Mutating a minibinder against phosphoglycolate phosphatase

The target is phosphoglycolate phosphatase: MNILWDFDGTLFDTYPAFTEVMYEVLNGEIAQEDILKQLKVSFSHAAKYFRLTNESILEFKEKDKSLSPARKKPFPFVEEVLKYAKINVIMTHKPREEVQFILDYFGWGHYFREIVAGDDGFPRKPDSTAYLYLHEKYSLDIAIGDRLLDIIPAKEAGLYTCLFQNHEKGADFYLDTYEDFFKIVKLNT

The starting minibinder is: NEDDEKRMKVFRPLLPMLMDLIREYRASGGRDHHHHRHRRGTSLRQRIRRMMRALIRSEEEMARRRRRRRRRGHELSDDEIEYF

Co-folded model of the target and the binder:
Amino acid sequence: MNILWDFDGTLFDTYPAFTEVMYEVLNGEIAQEDILKQLKVSFSHAAKYFRLTNESILEFKEKDKSLSPARKKPFPFVEEVLKYAKINVIMTHKPREEVQFILDYFGWGHYFREIVAGDDGFPRKPDSTAYLYLHEKYSLDIAIGDRLLDIIPAKEAGLYTCLFQNHEKGADFYLDTYEDFFKIVKLNT
Amino acid sequence: NEDDEKRMKVFRPLLPMLMDLIREYRASGGRDHHHHRHRRGTSLRQRIRRMMRALIRSEEEMARRRRRRRRRGHELSDDEIEYF
């Protein structure tokens, strides 16, 4: 099985740390639940919603980069799925340096055949260009992400789709925990 | 410049892949084949169309980014803000 992965909220449980950093940037004035809700749309959306200045945007990014990767742990049992897959690739808006920093910390760089990062010049999701590139190169079977933003381009590229910890309609499979991957994800091959 | 370099990064890998798909299509006498690893109904012609569309959209997006930068000056775009 050849798998395309989103990074944040899919491989690594990074939103708790994002939420705490944004809470600090907003001077503790906004409830963390409301912060998380906007961050789950996108970072650029949240920045506009909270009316962040360019200085506050930079502050967020610098504070996030300064956090130990120990604060950005992989989701439980996702490593078992990575070991099972023949090929794993990443498509993320996250900057390459930040992806590598986390992967180096956990020793997970060897799992991924290729990474398309946010600074690689591909159009943003929901554009399917990076998905088509990776699919034609690696003959991918399924894309896994935590948002419909990850699903729309995967479907357009002709991949099976899985939503992680998200029950919005539009995916072929739904996972709440990777412990259930082998029971739930059954591809017609 | 920076925009041209980014466009070349996307064009450089996609164009050879498109040319390989076109060669495969021509070698089949123009028959529309289904790839066994793709979802049901994805044909070779559909794969070519998707790749062509992706190349065109990539070029259009870069042109839009250049126009937005000229109009906004030092304002950050959504792409420049985006982080995950």
């Amino acid at each position: 099985m050849n798998i395309l992965w989103d990074f944040d909220g899919t491989l690594f449980d990074t939103y708790p740390a994002f939420t705490e950093v944004m809470y600090e940037v907003l001077n503790g004035e906004i409830a963390q639940e409301d912060i998380l809700k906007q961050l789950k749309v996108s970072f650029s959306h949240a920045a506009k919603y909270f009316r962040l200045t360019n200085e506050s945007i930079l502050e967020f990014k610098e504070k996030d980069k300064s956090l130990s990767p120990a604060r950005k742990k992989p989701f439980p049992f996702v490593e078992e799925v990575l070991k099972y897959a023949k090929i794993n690739v990443i498509m993320t808006h996250k900057p390459r340096e930040e992806v590598q920093f986390i992967l180096d910390y956990f020793g997970w760089g060897h799992y991924f055949r290729e990474i398309v990062a946010g600074d690689d010049g591909f159009p943003r999701k929901p554009d399917s260009t990076a998905y088509l590139y990776l699919h034609e190169k690696y003959s991918l079977d399924i894309a896994i992400g935590d948002r419909l933003l990850d699903i729309i381009p995967a479907k357009e590229a002709g991949l099976y789709t899985c939503l992680f910890q998200n029950h919005e309609k539009g995916a072929d499979f739904y996972l709440d925990t990777y412990e259930d991957f082998f029971k739930i994800v059954k591809l017609n091959t | 410049n920076e925009d041209d370099e980014k466009r070349m990064k996307v064009f450089r890998p996609l164009l050879p892949m498109l040319m390989d798909l076109i060669r495969e299509y021509r070698a089949s006498g123009g028959r529309d084949h289904h790839h066994h690893r793709h979802r049901r109904g994805t044909s070779l012609r559909q794969r070519i169309r998707r790749m062509m569309r992706a190349l065109i959209r990539s070029e259009e997006e870069m042109a839009r980014r250049r126009r937005r930068r000229r109009r906004r000056g030092h304002e950050l775009s959504d792409d420049e803000i985006e982080y995950f």

All structures and binding outcomes here are predicted from models of the complex, not measured.

Binder P13, in the first helix, rests against target Y133. Is P13R predicted to be a gain-of-affinity mutation? Yes, modelled affinity improves, and this mutant becomes the current lead. Arginine keeps the Y133 contact, while binder K6 and R57 gain polar links to target D119 and D127. Proline lacks a backbone NH for helical hydrogen bonding, so replacing it may help the helix settle.

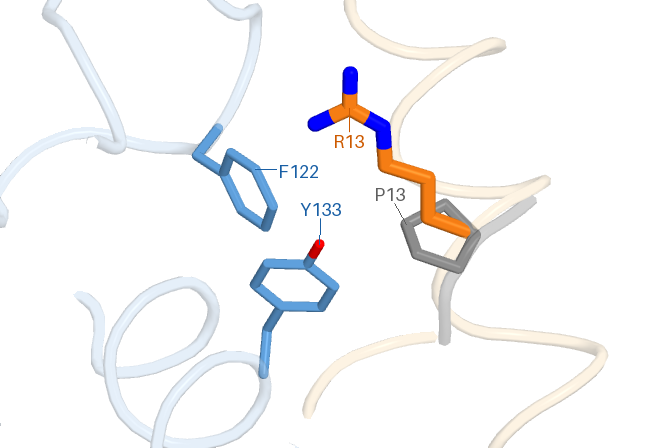
P13R beside target F122 and Y133, with the old side chain gray, the new one orange and target residues blue. Each close-up shows one of several predicted models, with close polar atoms joined by dashes; the text counts only contacts that most of the models share.

Binder R26, in the first helix, has no lasting target contact, and loop residue H74 only grazes target N54. Is R26V with H74D predicted to bind more strongly, more weakly or the same? The same. V26 stays clear and D74 still grazes N54, so both probably lie too far out to matter.

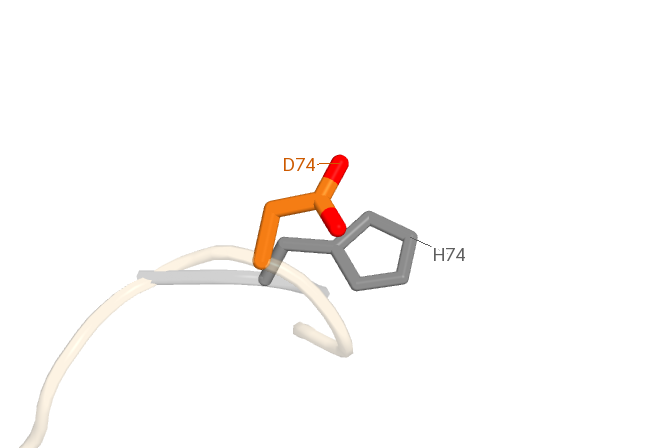
H74D, with no target residue near enough to draw.

Binder R13 touches target Y133, I56 in the second helix has no stable contact, and tail residue E80 brushes target K61. Do R13P, I56V and E80D make the modelled binder stickier? No, it is less sticky, and the current lead stays. These positions keep their contacts, but binder K6 loses target D119. The restored proline is the likeliest cause, though the other mutations may contribute.

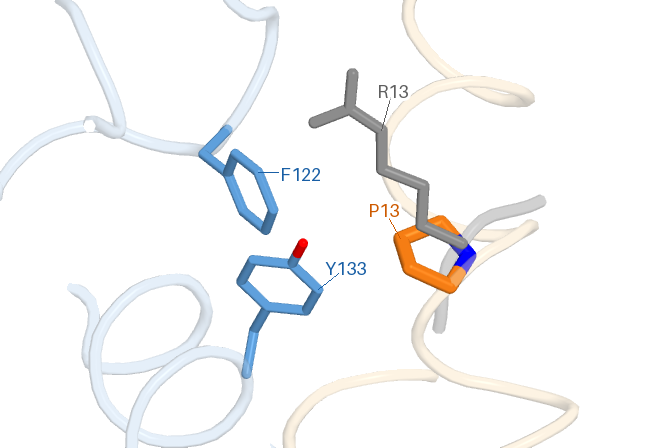
R13P beside target F122 and Y133.

The binder's terminal F84 sits among target D8, Y15, F18, L39, F43 and F60. Does F84I raise predicted affinity? No, it is unchanged. Isoleucine gives up L39 and F60, but its backbone hydrogen-bonds to target H93 and R147, perhaps offsetting the smaller hydrophobic surface.

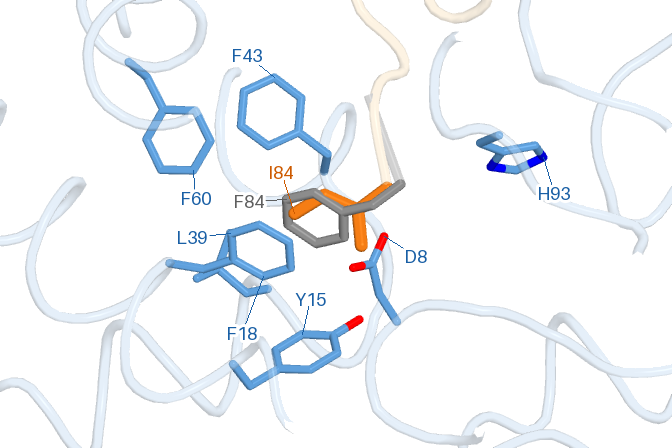
F84I among target D8, Y15, F18, L39, F43, F60 and H93.

In the first helix, binder K6 hydrogen-bonds to the backbone of target D119, and L14 leans on target Y133. Where does K6L with L14V fall in the predictions: stronger, weaker or no change? No change. L6 meets target G121, V14 touches F122 and Y133, and binder K9 takes over the D119 bond, which may cover the loss.

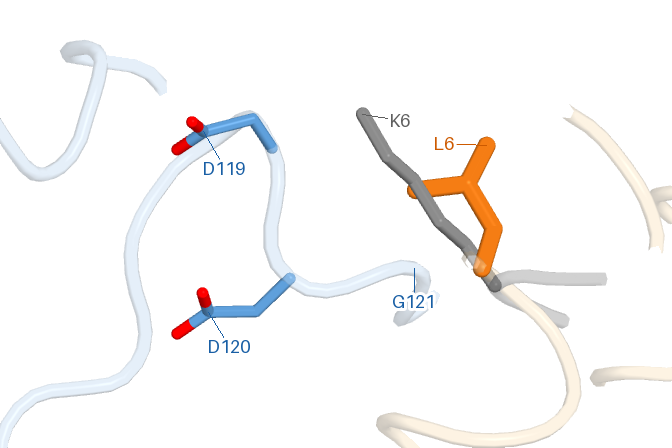
K6L near target D119, D120 and G121.

In the binder's loops, R39 touches target S139 and L76 touches N54. Binder Y83 nestles among target F43, F60, K61 and P95 and hydrogen-bonds to D64. Are R39D, L76M and Y83F expected to make the binder stickier? No, about equally sticky. D39 loses contact and M76 keeps N54. F83 holds its place and adds target E98 but cannot bond to D64, suggesting that the hydroxyl is dispensable.

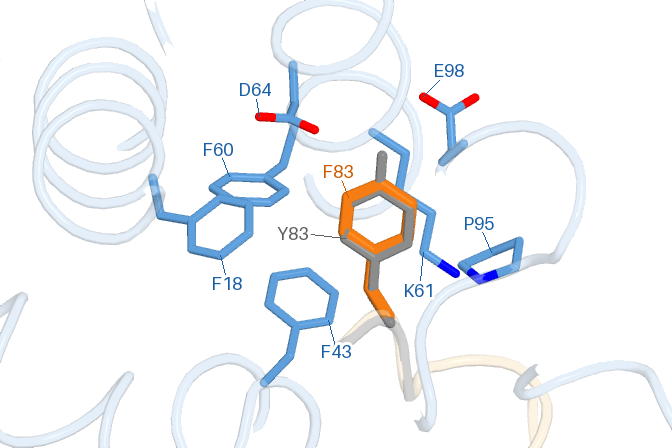
Y83F among target F43, F60, K61, D64, P95 and E98.

Binder H74 skims target N54, and F84 occupies the pocket lined by target Y15, F18 and F43. Does H74T with F84L bring a predicted gain in affinity? No, it holds level. T74 makes no lasting contact. L84 touches F18 and F43, and its backbone bonds to target H93 and R147, again perhaps compensating for the missing ring.

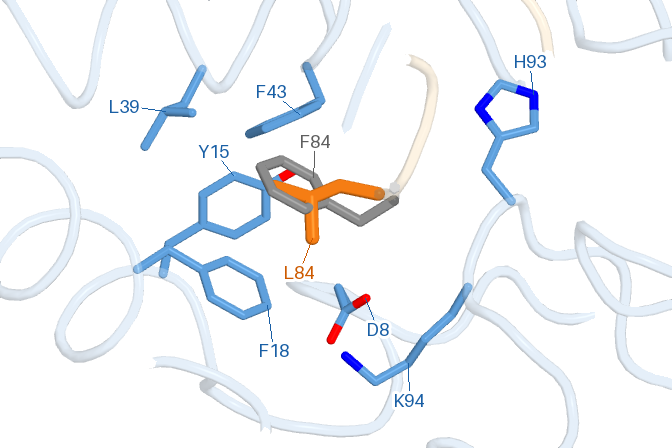
F84L near target Y15, F18, F43 and H93.

Binder M17, in the first helix, lies against target Y133, E136 and K137. Is M17K computed to be a stronger binder, a weaker one or no different? Weaker, so it is dropped. Lysine hydrogen-bonds to the E136 backbone but loses Y133, and binder K6 lets go of target D119. A charged tip beside target K137 probably suits this patch less than uncharged methionine does.

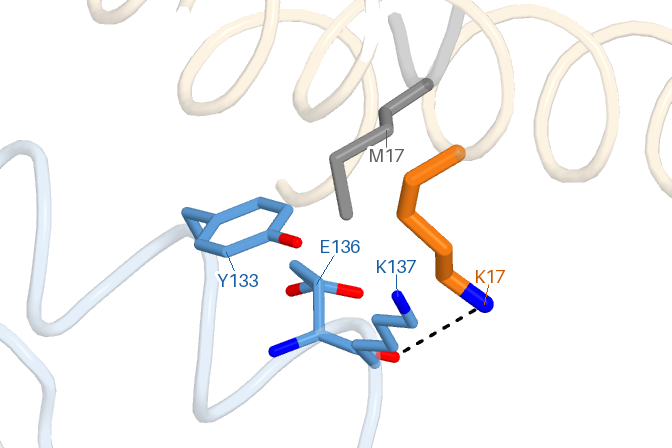
M17K beside target Y133, E136 and K137.

Binder E82 hydrogen-bonds to target F43 and S44 and touches H93 and R124, while Y83 and F84 lie against the target's aromatic residues. Do E82N, Y83D and F84D make the modelled binder stickier? No, about equally sticky. N82 makes only glancing contacts, and D83 takes over bonding to S44. D84 hydrogen-bonds to target T92, H93, K94 and R147, though it nears the like charges of target D6 and D8. The tail seems able to trade hydrophobic contact for polar bonds.

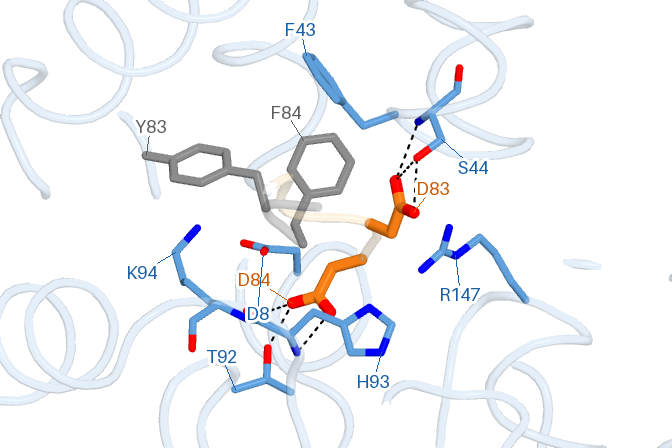
F84D and Y83D near target D8, S44, T92, H93, K94 and R147.

Binder K6 bonds to target D119, S58 in the second helix has no lasting contact, and F84 fills its pocket by target F18 and F43. Do K6R, S58F and F84I improve predicted affinity? Yes, and all three enter the current lead. R6 hydrogen-bonds to the backbone of target G121, F58 lies against P123, and I84 stays in the pocket. Since F84I alone was neutral, the gain probably involves R6, the new ring contact at F58, or both.

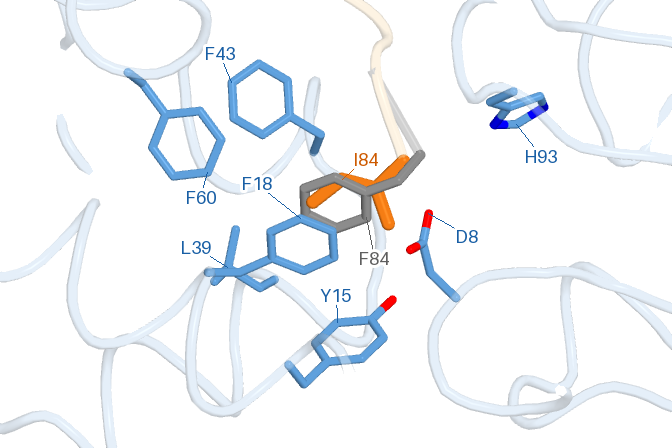
F84I among target D8, Y15, F18, L39, F43, F60 and H93.

Binder D79, in the tail, forms a salt bridge with target R124. Is D79E predicted to strengthen binding, weaken it or leave it alone? It leaves it alone. The longer glutamate touches R124 without the salt bridge, so that bridge seems to contribute little.

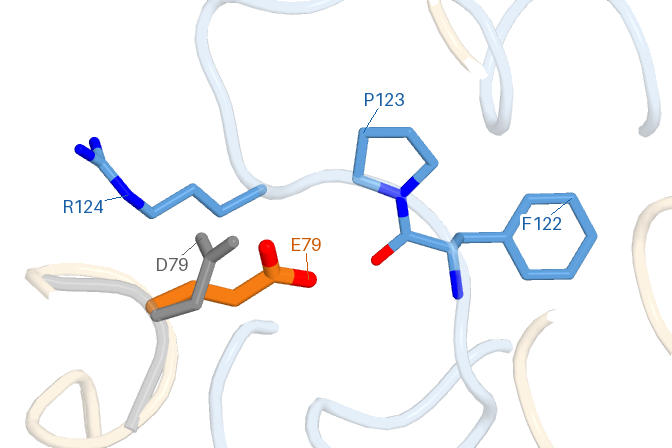
D79E near target F122, P123 and R124.

On the first helix, binder V10 contacts target G121 and F122, and L14 contacts F122 and Y133. Is the binder expected to be stickier with V10A and L14A? Yes, stickier, and this becomes the current lead. A10 keeps its contacts while A14 only grazes its neighbors. Binder M51 and F58 now reach target L132 and T129, and binder R40 pairs with target D172. Small, helix-favoring alanines may let both helices seat better, though neither mutation was tested alone.

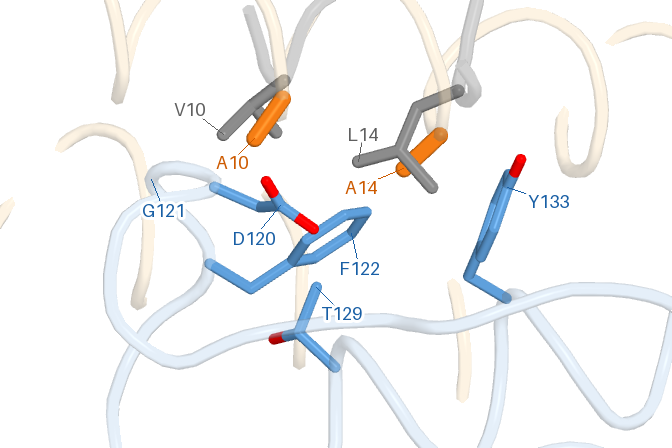
V10A and L14A facing target G121, F122 and Y133.

On the second helix, binder M51 rests on target L132 and E136, and F58 on P123 and T129. Does M51L with F58H increase modelled affinity? No, it falls sharply, and the current lead stands. L51 hardly reaches its partners, H58 keeps P123 but loses T129, and the R40 bridge to target D172 disappears. Branched leucine may lack methionine's reach, and histidine offers a smaller, more polar ring. Either or both could explain the drop.

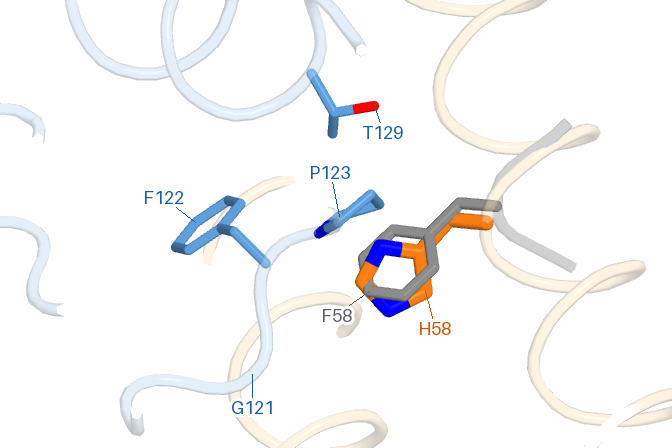
F58H near target P123 and T129.

Binder H38, in the loop between the helices, brushes target D141. Is H38F predicted to be stronger, weaker or unchanged? Unchanged. Phenylalanine settles against target H135, E136 and S139, but this polar surface may offer a hydrophobic ring little reward.

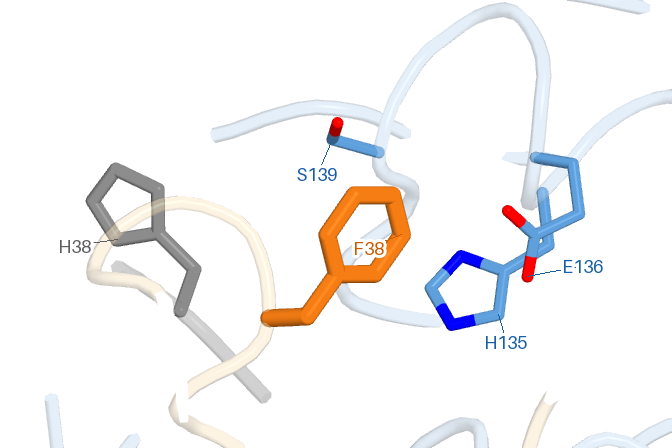
H38F near target H135, E136 and S139, with the old binder overlaid on the new pose.

Binder E82 hydrogen-bonds to target S44 and H93 and touches R124. Does E82S make the modelled binder stickier? No, about equally sticky. Serine keeps only the H93 bond, and binder I81 loses its backbone bond to target K61. The lost contacts do not explain why the prediction holds steady.

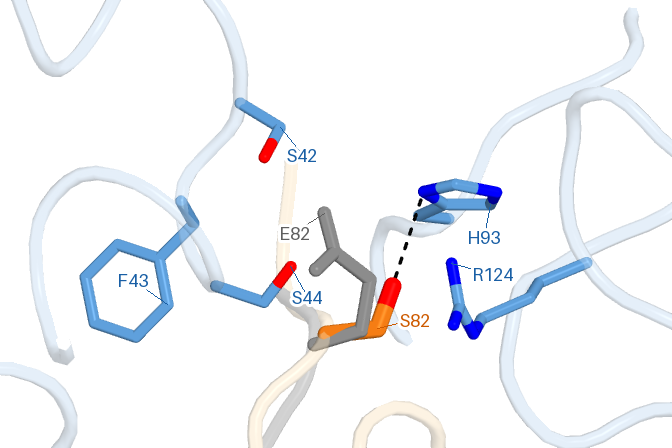
E82S near target S44, H93 and R124.

Binder H38 grazes target D141, and E61 in the second helix has no stable contact. Does H38F with E61Q give a predicted affinity gain? No, affinity is unchanged. F38 again meets target H135 and E136, and Q61 just reaches P123. Binder R39 gains target G158 and L159 while R40 loses D172, so the loop may simply be exchanging contacts.

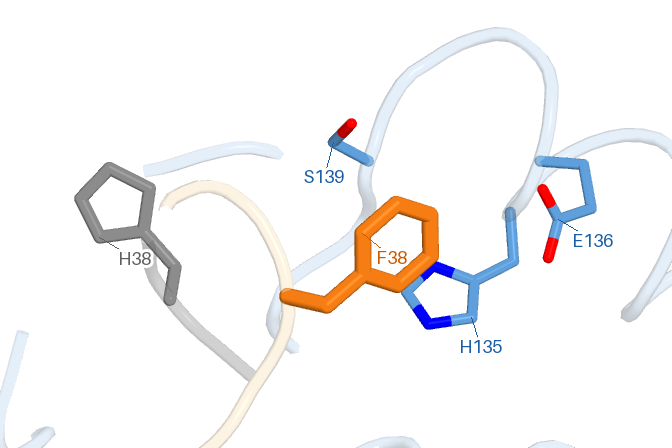
H38F beside target H135, E136 and S139, with the old binder superimposed on the new pose.

Binder D78 forms a salt bridge with target R124, while I81 touches S44 and I57 and bonds through its backbone to K61. Is D78Y with I81R predicted to bind more tightly, more loosely or the same? The same. Y78 only skims R124, but R81 keeps I57 and hydrogen-bonds to target N54 and the L52 backbone, possibly balancing the lost bridge.

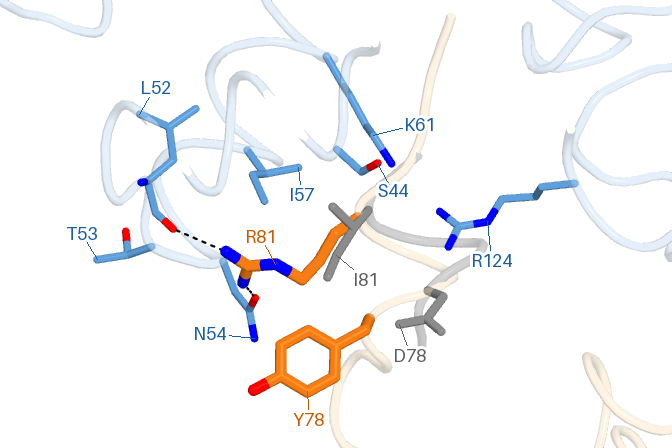
I81R and D78Y near target L52, N54, I57 and R124.

The best design carries K6R, V10A, P13R, L14A, S58F and F84I, and is predicted to bind far better than the start, with a confidently modelled interface: NEDDERRMKAFRRALPMLMDLIREYRASGGRDHHHHRHRRGTSLRQRIRRMMRALIRFEEEMARRRRRRRRRGHELSDDEIEYI

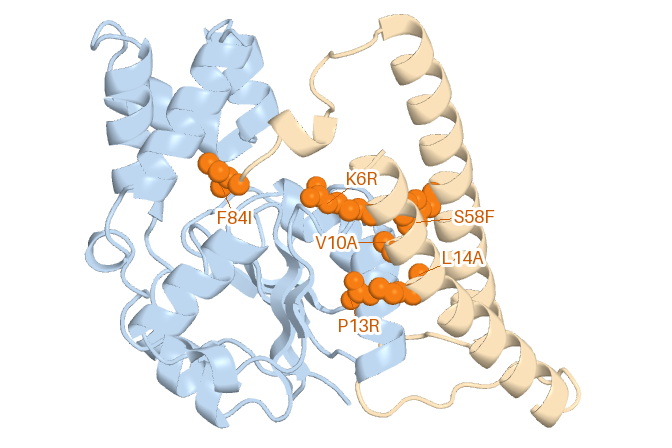
The final complex, with the target pale blue, the binder pale orange and side chains that differ from the start as orange spheres.

The predictions favor two helices seated against the target from G121 to K137. On the binder's first helix, they prefer alanines at 10 and 14 as a pair, facing target G121, F122 and Y133. They also favor arginine over proline at 13, where it finally pairs with target E114, and methionine over lysine at 17. On the second helix, they favor keeping M51 against target L132 and E136 and F58 against P123 and T129, and avoiding the combination of leucine and histidine there. Binder R47 and R57 supply salt bridges to target E136, D127 and E156, although neither was mutated.

The binder's tail, especially 81 to 84, makes extensive contact around target F43, S44 and H93, yet tolerates both hydrophobic and polar replacements in the models. Mutations confined to the tail or the connecting loop bring no predicted gain, so the predictions favor attention to how the helices fit.